Nanobody designs against a Lysobacter cupin

Target, a cupin from Lysobacter: MSATVLRGAGYTAERAWGSTVVATFGDIEASVHWTDAGYPWHVNDGDELFVVLAGTVDMHWRRPGDPVQVATLEAGDLWSGKAGIEHRAVPRGQARVLVMETPFADTLVDAG

Starting design, a nanobody (VHH) of 112 residues: EVQLVESGGGLVQAGGSLRLSCVASGITELSPRMAWYRQPPGNERDWVATIFGDKAKYADSVKGRFTVSRDNAKNTLYLQMNSLEPEDTATYYCWDKSNNIWGQGTLVTVSS

This is the structural model for those sequences.
Amino acid sequence: MSATVLRGAGYTAERAWGSTVVATFGDIEASVHWTDAGYPWHVNDGDELFVVLAGTVDMHWRRPGDPVQVATLEAGDLWSGKAGIEHRAVPRGQARVLVMETPFADTLVDAG
Amino acid sequence: EVQLVESGGGLVQAGGSLRLSCVASGITELSPRMAWYRQPPGNERDWVATIFGDKAKYADSVKGRFTVSRDNAKNTLYLQMNSLEPEDTATYYCWDKSNNIWGQGTLVTVSS
């Protein structure tokens, strides 16, 4: 029985994409990440919500076999990915993001 | 800092069993979300199992044969592998999501 405050825009970790869990809703994990490097292409077997808290992130995504789409996300922008969408987030400099997702079955996809 | 070391790999005949261990150091308890991945020779790294809290999720190819578990007193994650098949031959890695750290891997070879 408690409440806590995490200042997400200032969160840091020792390694790119290091994270801390801030809440759990059933099987859904909400975590805050720090990064200064791109994440590998990967796919989840569940939905994902990706929220930029600070910094700028170029989100790359595709259906398998389709051309890559790209959007530049700024603080306050959200990316909603359905299960099966391959994706890769690439920060410009440092970024802090909130990720809400179910446990994923596969984290790496051959980028070709 | 945080380090993961896998052990327990080796040569085993098809139908046999092995238990892999992943010992975490530099922390007082295991992260809430940890996973096992494997890399077959000449192939990409595939997801095997994830443990999150007291729950676990498995790849279809290993469901019913593999069991992931943890011993918090020993800061150790386990993978019990039963009914091994030649297709299970791979280097097995553990992953700590919160610290984004991989172990060095342990080789499992399943002979027919």

The site combined target strands around S19, E29 and E101 with loops around R15, D45 and P103. In the starting design, binder R33 (CDR1) and K97 (CDR3) both formed salt bridges with target E29 and E101. CDR2 lay against target P103, D27 and D45, while CDR3 made hydrogen bonds to the backbone of target A16 and S19. Residues are numbered sequentially along each chain, not by an antibody scheme.

Nothing was measured: all structures and effects on binding were computed. Each variant carried substitutions in the binder and was compared with the best design so far, the incumbent.

1. Once R33H/W95L/I101N was introduced, the predicted interaction with the target was severely undermined, and no reliable binding mode remained. Binder R33 had paired with target E29 and E101 and rested on P103; histidine is shorter and mostly uncharged. The CDR3 residues W95 and I101 had only grazed target Y39 and R15, making the arginine the likeliest loss, though it was not isolated here.

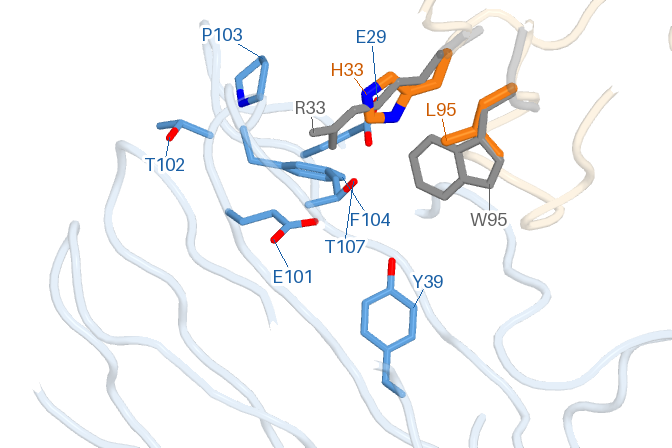
R33H and W95L, overlaid on the earlier pose near target E29, Y39, E101 and P103, with old side chains gray, new ones orange and target residues blue. Each close-up shows one of several predicted models, with close polar atoms joined by dashes; the text follows the consensus of the predictions, so the two can differ.

2. The modelled interaction between the target and the K57D/N99E variant benefited, and it became the incumbent. In CDR3, N99 had scarcely reached target R15, whereas E99 formed a salt bridge and a backbone hydrogen bond with it, despite lying near target E14. In CDR2, D57 exchanged a salt bridge with target D45 for a like-charge approach, but packed on F104. Binder W47 and T50 also engaged F104, P32 met V21, and K97 lost its bridge to E101. The new contacts plausibly outweighed the repulsion, although neither substitution was tested alone.

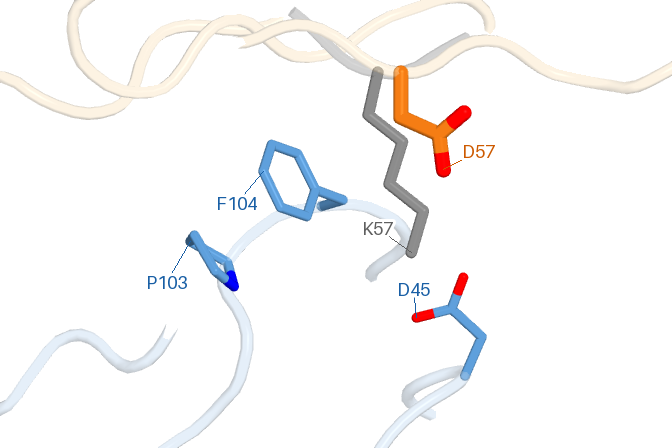
K57D beside target D45, P103 and F104.

3. The R33M/D57E/S98A variant was seemingly a far weaker binder when modelled, with no trustworthy placement on the target. Methionine kept much of arginine's length but offered no charge to target E29 and E101. Binder position 57 stayed acidic, and alanine could in principle have kept the main-chain bond from S98 to target S19, so suspicion fell mainly on R33M.

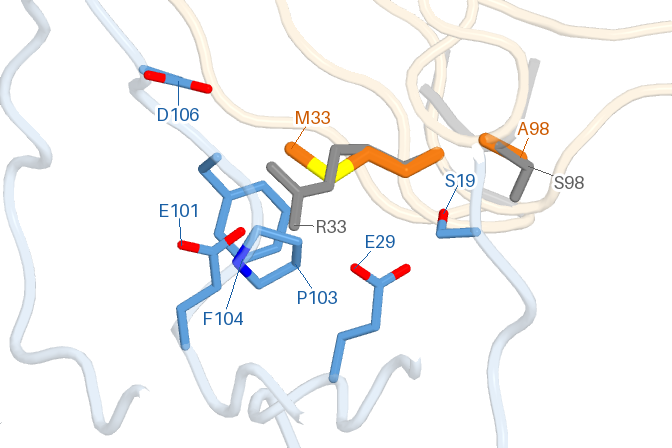
R33M and S98A, superimposed on the earlier pose near target S19, E29 and E101.

4. With R33Y/T50V/S98Q in place, predicted binding was badly weakened and the pose became uncertain. Tyrosine could not reproduce the arginine's salt bridges, and valine lacked the hydroxyl with which binder T50, in CDR2, had bonded to the backbone of target F104. Glutamine also added bulk beside target S19. Any of these could have contributed.

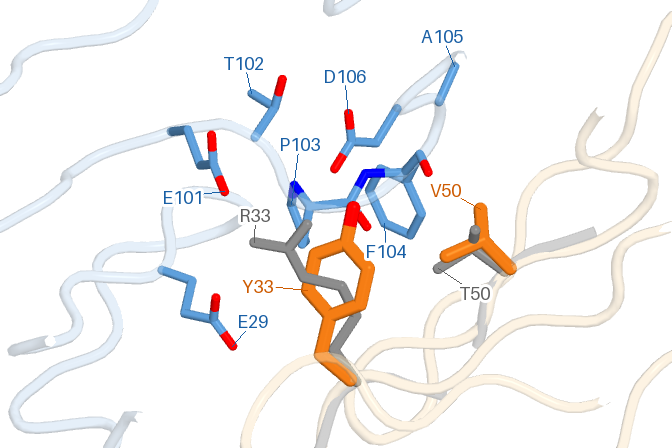
R33Y and T50V, placed on the earlier pose near target E29, E101, P103 and F104.

5. The computed interaction between the target and the R33E variant suffered greatly, leaving no dependable pose. This substitution alone put a negative charge where arginine had paired with target E29 and E101. Attraction presumably became repulsion, although a charge reversal could not show whether a neutral residue would be tolerated.

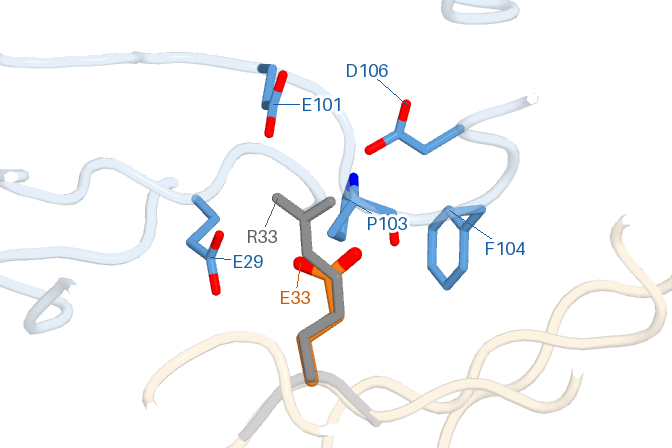
R33E, overlaid on the earlier pose facing target E29, E101 and P103.

6. Modelled with the target, the R33L/K97Y variant appeared much weaker and could not be positioned with confidence. Binder K97 had formed a salt bridge with target E29 and hydrogen bonds with target S31 and H33. Replacing it together with R33 stripped the positive charge from this acidic patch, a likely cause of the decline.

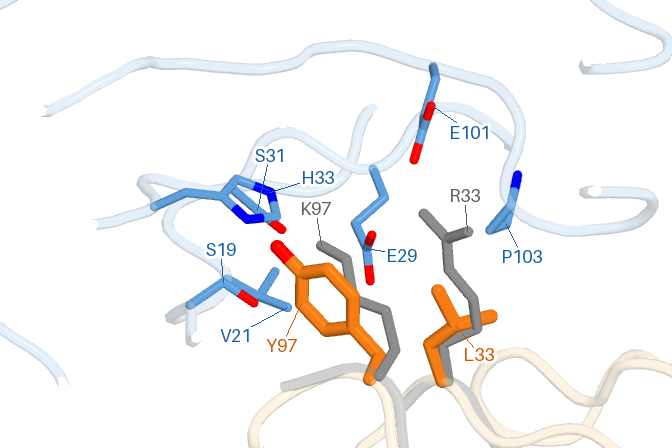
K97Y and R33L, superimposed on the earlier pose near target E29, S31, H33 and E101.

7. Once N100D was made, the predicted interaction was sharply undermined, and no clear pose emerged. Binder N100, in CDR3, had hydrogen-bonded to the backbone of target A16 and packed on W17. Aspartate has nearly the same shape but is charged and lacks the amide hydrogen donor, suggesting that this spot needed a neutral donor.

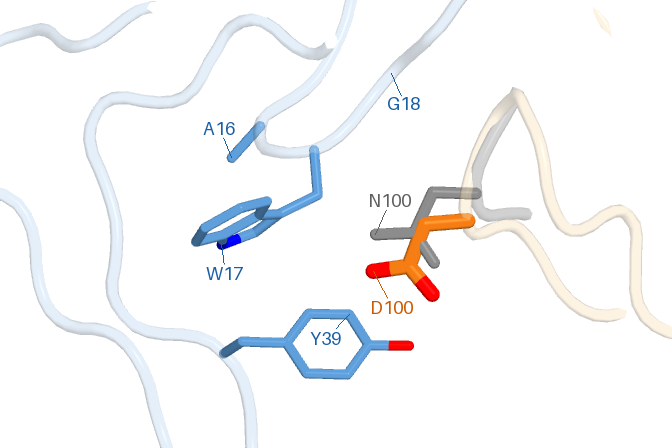
N100D, placed on the earlier pose beside target A16, W17 and G18.

8. The modelled interaction between the target and the T50E variant deteriorated greatly, with no convincing pose. Binder T50 had both packed on target F104 and bonded to its backbone. Glutamate was probably too long and too highly charged for a snug position against an aromatic residue, with target D106 nearby.

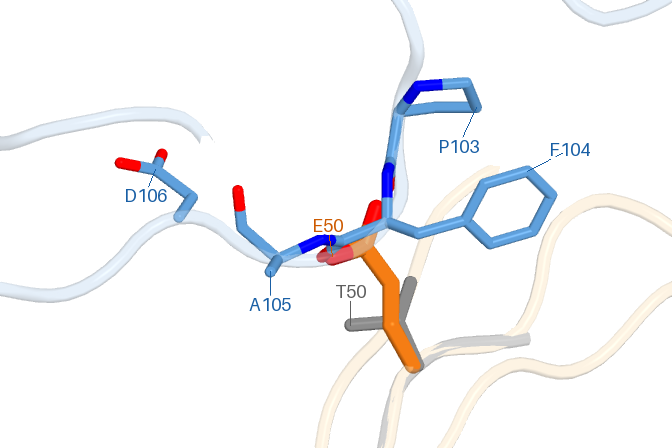
T50E, overlaid on the earlier pose beside target P103, F104, A105 and D106.

9. The F52W variant, modelled in complex with the target, was seemingly a stronger binder and became the incumbent. In CDR2, F52 had packed on target T24, E29, P103 and F104. Tryptophan kept that packing, extended it to D27 and I28, and hydrogen-bonded to E29, so the larger ring and its NH probably both helped. Elsewhere, binder Y37 met target D106 and binder I101 settled on R15, while P32 slipped off V21.

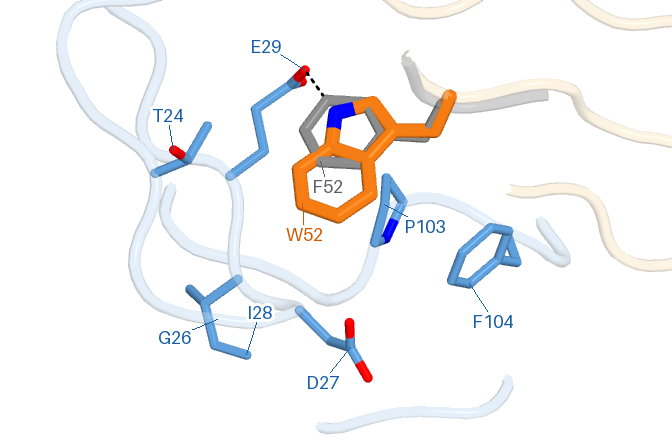
F52W among target T24, D27, I28, E29, P103 and F104.

10. After I101L, the predicted interaction was essentially preserved, and the incumbent was retained. Leucine packed on target R15 as isoleucine had, suggesting that either hydrophobic shape suited this spot. Binder Y37 and W102 lost their packing on target D106 and L108, and binder E44 approached the like-charged target D110, with little net effect.

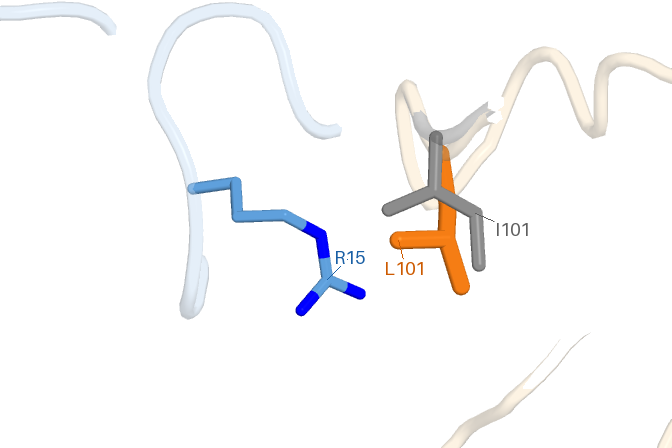
I101L against target R15.

11. The computed interaction between the target and the R33G/D57N variant suffered heavily, and its pose was unreliable. Asparagine at binder position 57 removed the like charge near target D45, but glycine removed the whole side chain that had reached E29, E101 and P103. Any relief from the former was apparently overwhelmed.

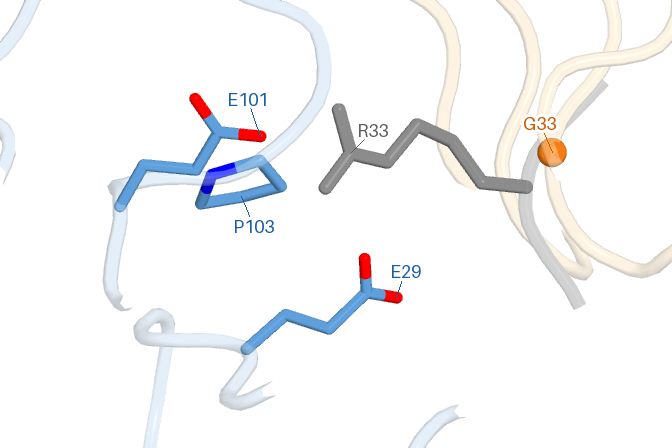
R33G near target E29, E101 and P103.

12. In the model, the P32L/S98G/I101L variant looked a stronger binder, and it became the incumbent. In CDR1, leucine packed on target V21, which proline had only brushed. G98 kept the main-chain hydrogen bond to target S19, which needed no side chain, and binder L101 remained on R15. Binder W52 also reached target G26. Since I101L alone had made little difference, the gain probably came from P32L, S98G or both.

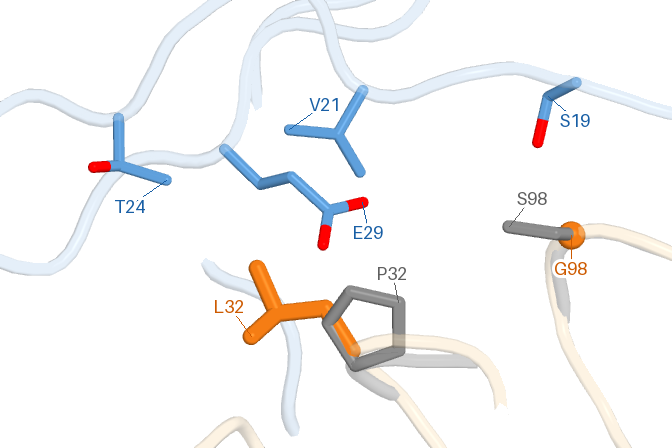
S98G and P32L near target S19, V21, T24 and E29.

13. Once K97R/E99K/L101Q was introduced, the predicted interaction was greatly undermined. Binder K97, by then hydrogen-bonded to target S19 and H33, gave way to an arginine that paired with target E101 and D106. K99 lost the glutamate's salt bridge and backbone bond to target R15, although Q101 still packed there and binder E1 formed a bridge instead. Binder L32 and W47 also lost hold of V21 and F104. New salt bridges apparently did not repay these losses, and no single substitution could be blamed.

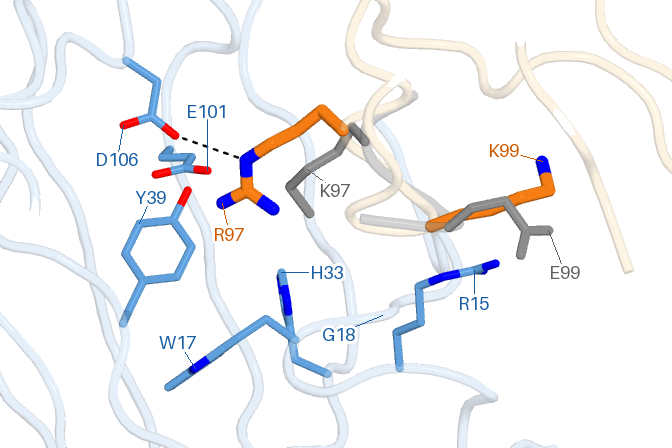
K97R and E99K near target R15, H33, E101 and D106.

14. The modelled interaction between the target and the R33N variant suffered severely. Asparagine hydrogen-bonded to the backbone of target P103, but the arginine's salt bridges to E29 and E101 were gone. Binder K97 took up target E101 while losing its bonds to S19 and H33. This isolated, neutral substitution suggested that R33E had cost more than repulsion alone: arginine's charge and reach seemed to matter in themselves.

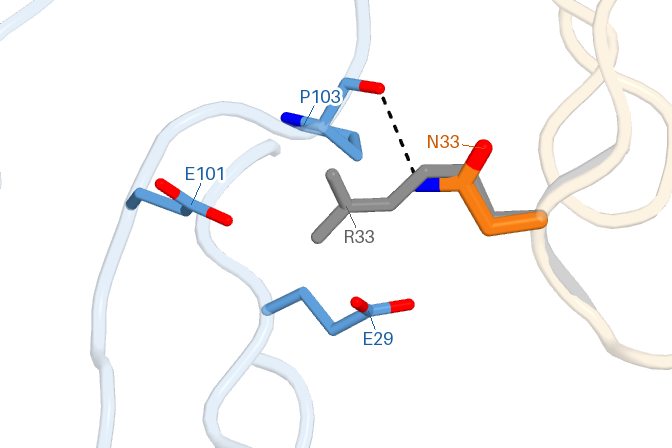
R33N beside target E29, E101 and P103.

15. The K55Y variant, modelled on the target, appeared to be a weaker binder. In CDR2, K55 had combined packing on target F104 with a salt bridge to D27, and tyrosine kept only the packing. Binder W47 also lost its bond to the F104 backbone. The lysine's charge therefore seemed useful, though its removal cost less than replacing R33.

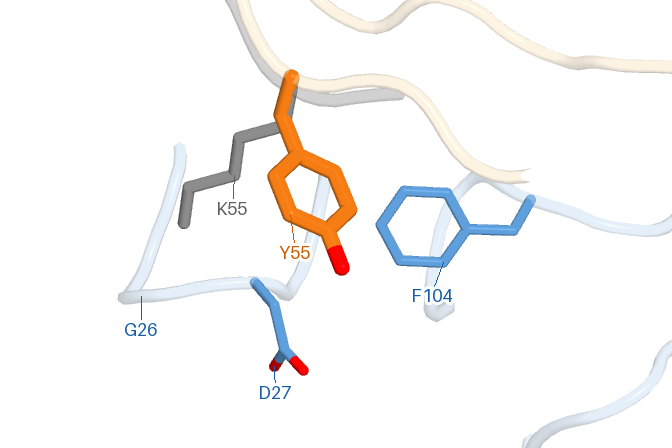
K55Y near target G26, D27 and F104.

16. With L32I/R33Q/E99Y in place, the predicted interaction was profoundly weakened, and no credible pose was found. Isoleucine was a conservative change beside target V21. Glutamine and tyrosine, however, removed the charges that had paired with target E29 and E101 and with R15, respectively, which probably loosened both CDR1 and CDR3.

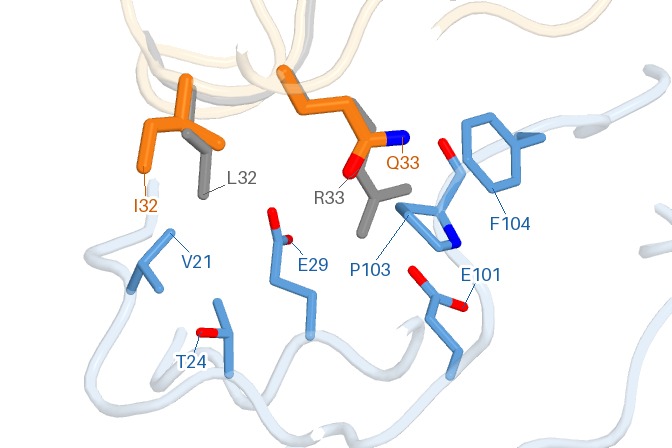
R33Q and L32I, superimposed on the earlier pose near target V21, E29 and E101.

17. The computed interaction between the target and the A56Y/N100D variant fell off steeply, without a well-defined pose. Binder A56, in CDR2, had been at the very edge of target F104. Aspartate again replaced the amide that bonded to the A16 backbone. Because N100D alone had been so damaging, little could be learned about the tyrosine.

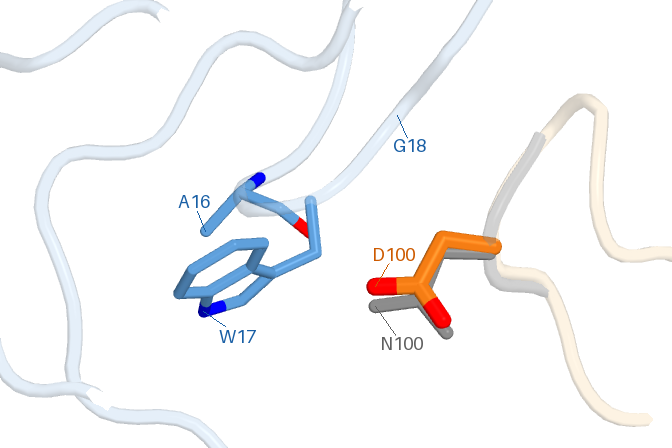
N100D, overlaid on the earlier pose near target A16, W17 and G18.

18. The L32K/R33G/G98A variant was seemingly a far weaker binder in the model, which could not place it securely. Lysine put a charge where leucine had packed on target V21, glycine removed the salt bridges to E29 and E101, and alanine added a methyl group beside S19. The neighboring lysine evidently did not stand in for R33, though the individual costs were not separated.

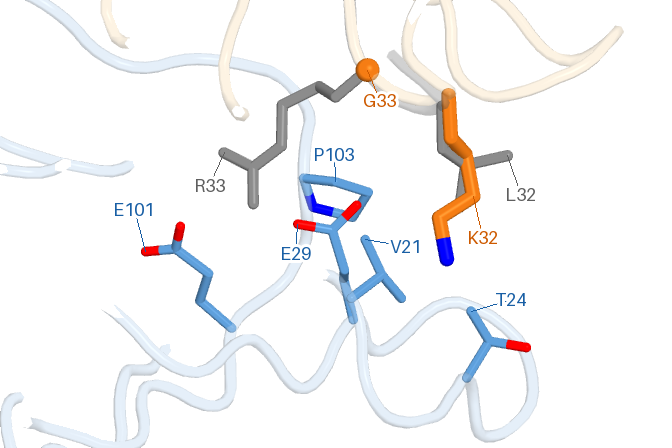
L32K and R33G, placed on the earlier pose near target V21, E29, E101 and P103.

The best design overall was variant 12, which carried P32L/F52W/K57D/S98G/N99E/I101L relative to the start. It was predicted to bind far better than the starting design, with a confidently modelled interface.

Final design: EVQLVESGGGLVQAGGSLRLSCVASGITELSLRMAWYRQPPGNERDWVATIWGDKADYADSVKGRFTVSRDNAKNTLYLQMNSLEPEDTATYYCWDKGENLWGQGTLVTVSS

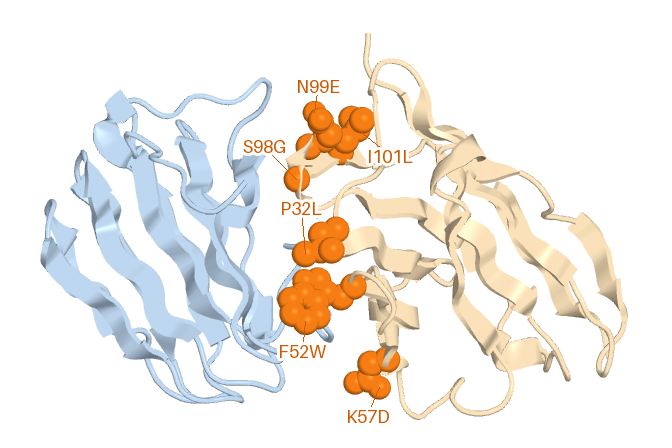
The whole final complex, with the target pale blue, the binder pale orange and side chains that differ from the start as orange spheres.

Above all, the predictions favored arginine at binder position 33, pairing with target E29 and E101 and resting on P103. Every variant that replaced it fared far worse, although lysine was never tried. In CDR2, they favored tryptophan at 52 for broad packing and a hydrogen bond to E29, lysine at 55 opposite D27, and a small hydroxyl-bearing residue at 50 against F104, which framework W47 also held. D57 was accommodated despite target D45, but its own value remained unresolved.

In CDR3, the favored arrangement was lysine at 97 toward target S19 and H33, a main-chain bond from 98 to S19, glutamate at 99 opposite R15, and asparagine at 100 for the A16 backbone. Leucine or isoleucine served at binder position 101, and leucine at 32 covered target V21. The support for L32, K97, G98 and E99 came only from combined substitutions. The predictions argued most clearly against replacing R33, putting an acid at 50 or 100, and trading the charge at 55 for an aromatic ring.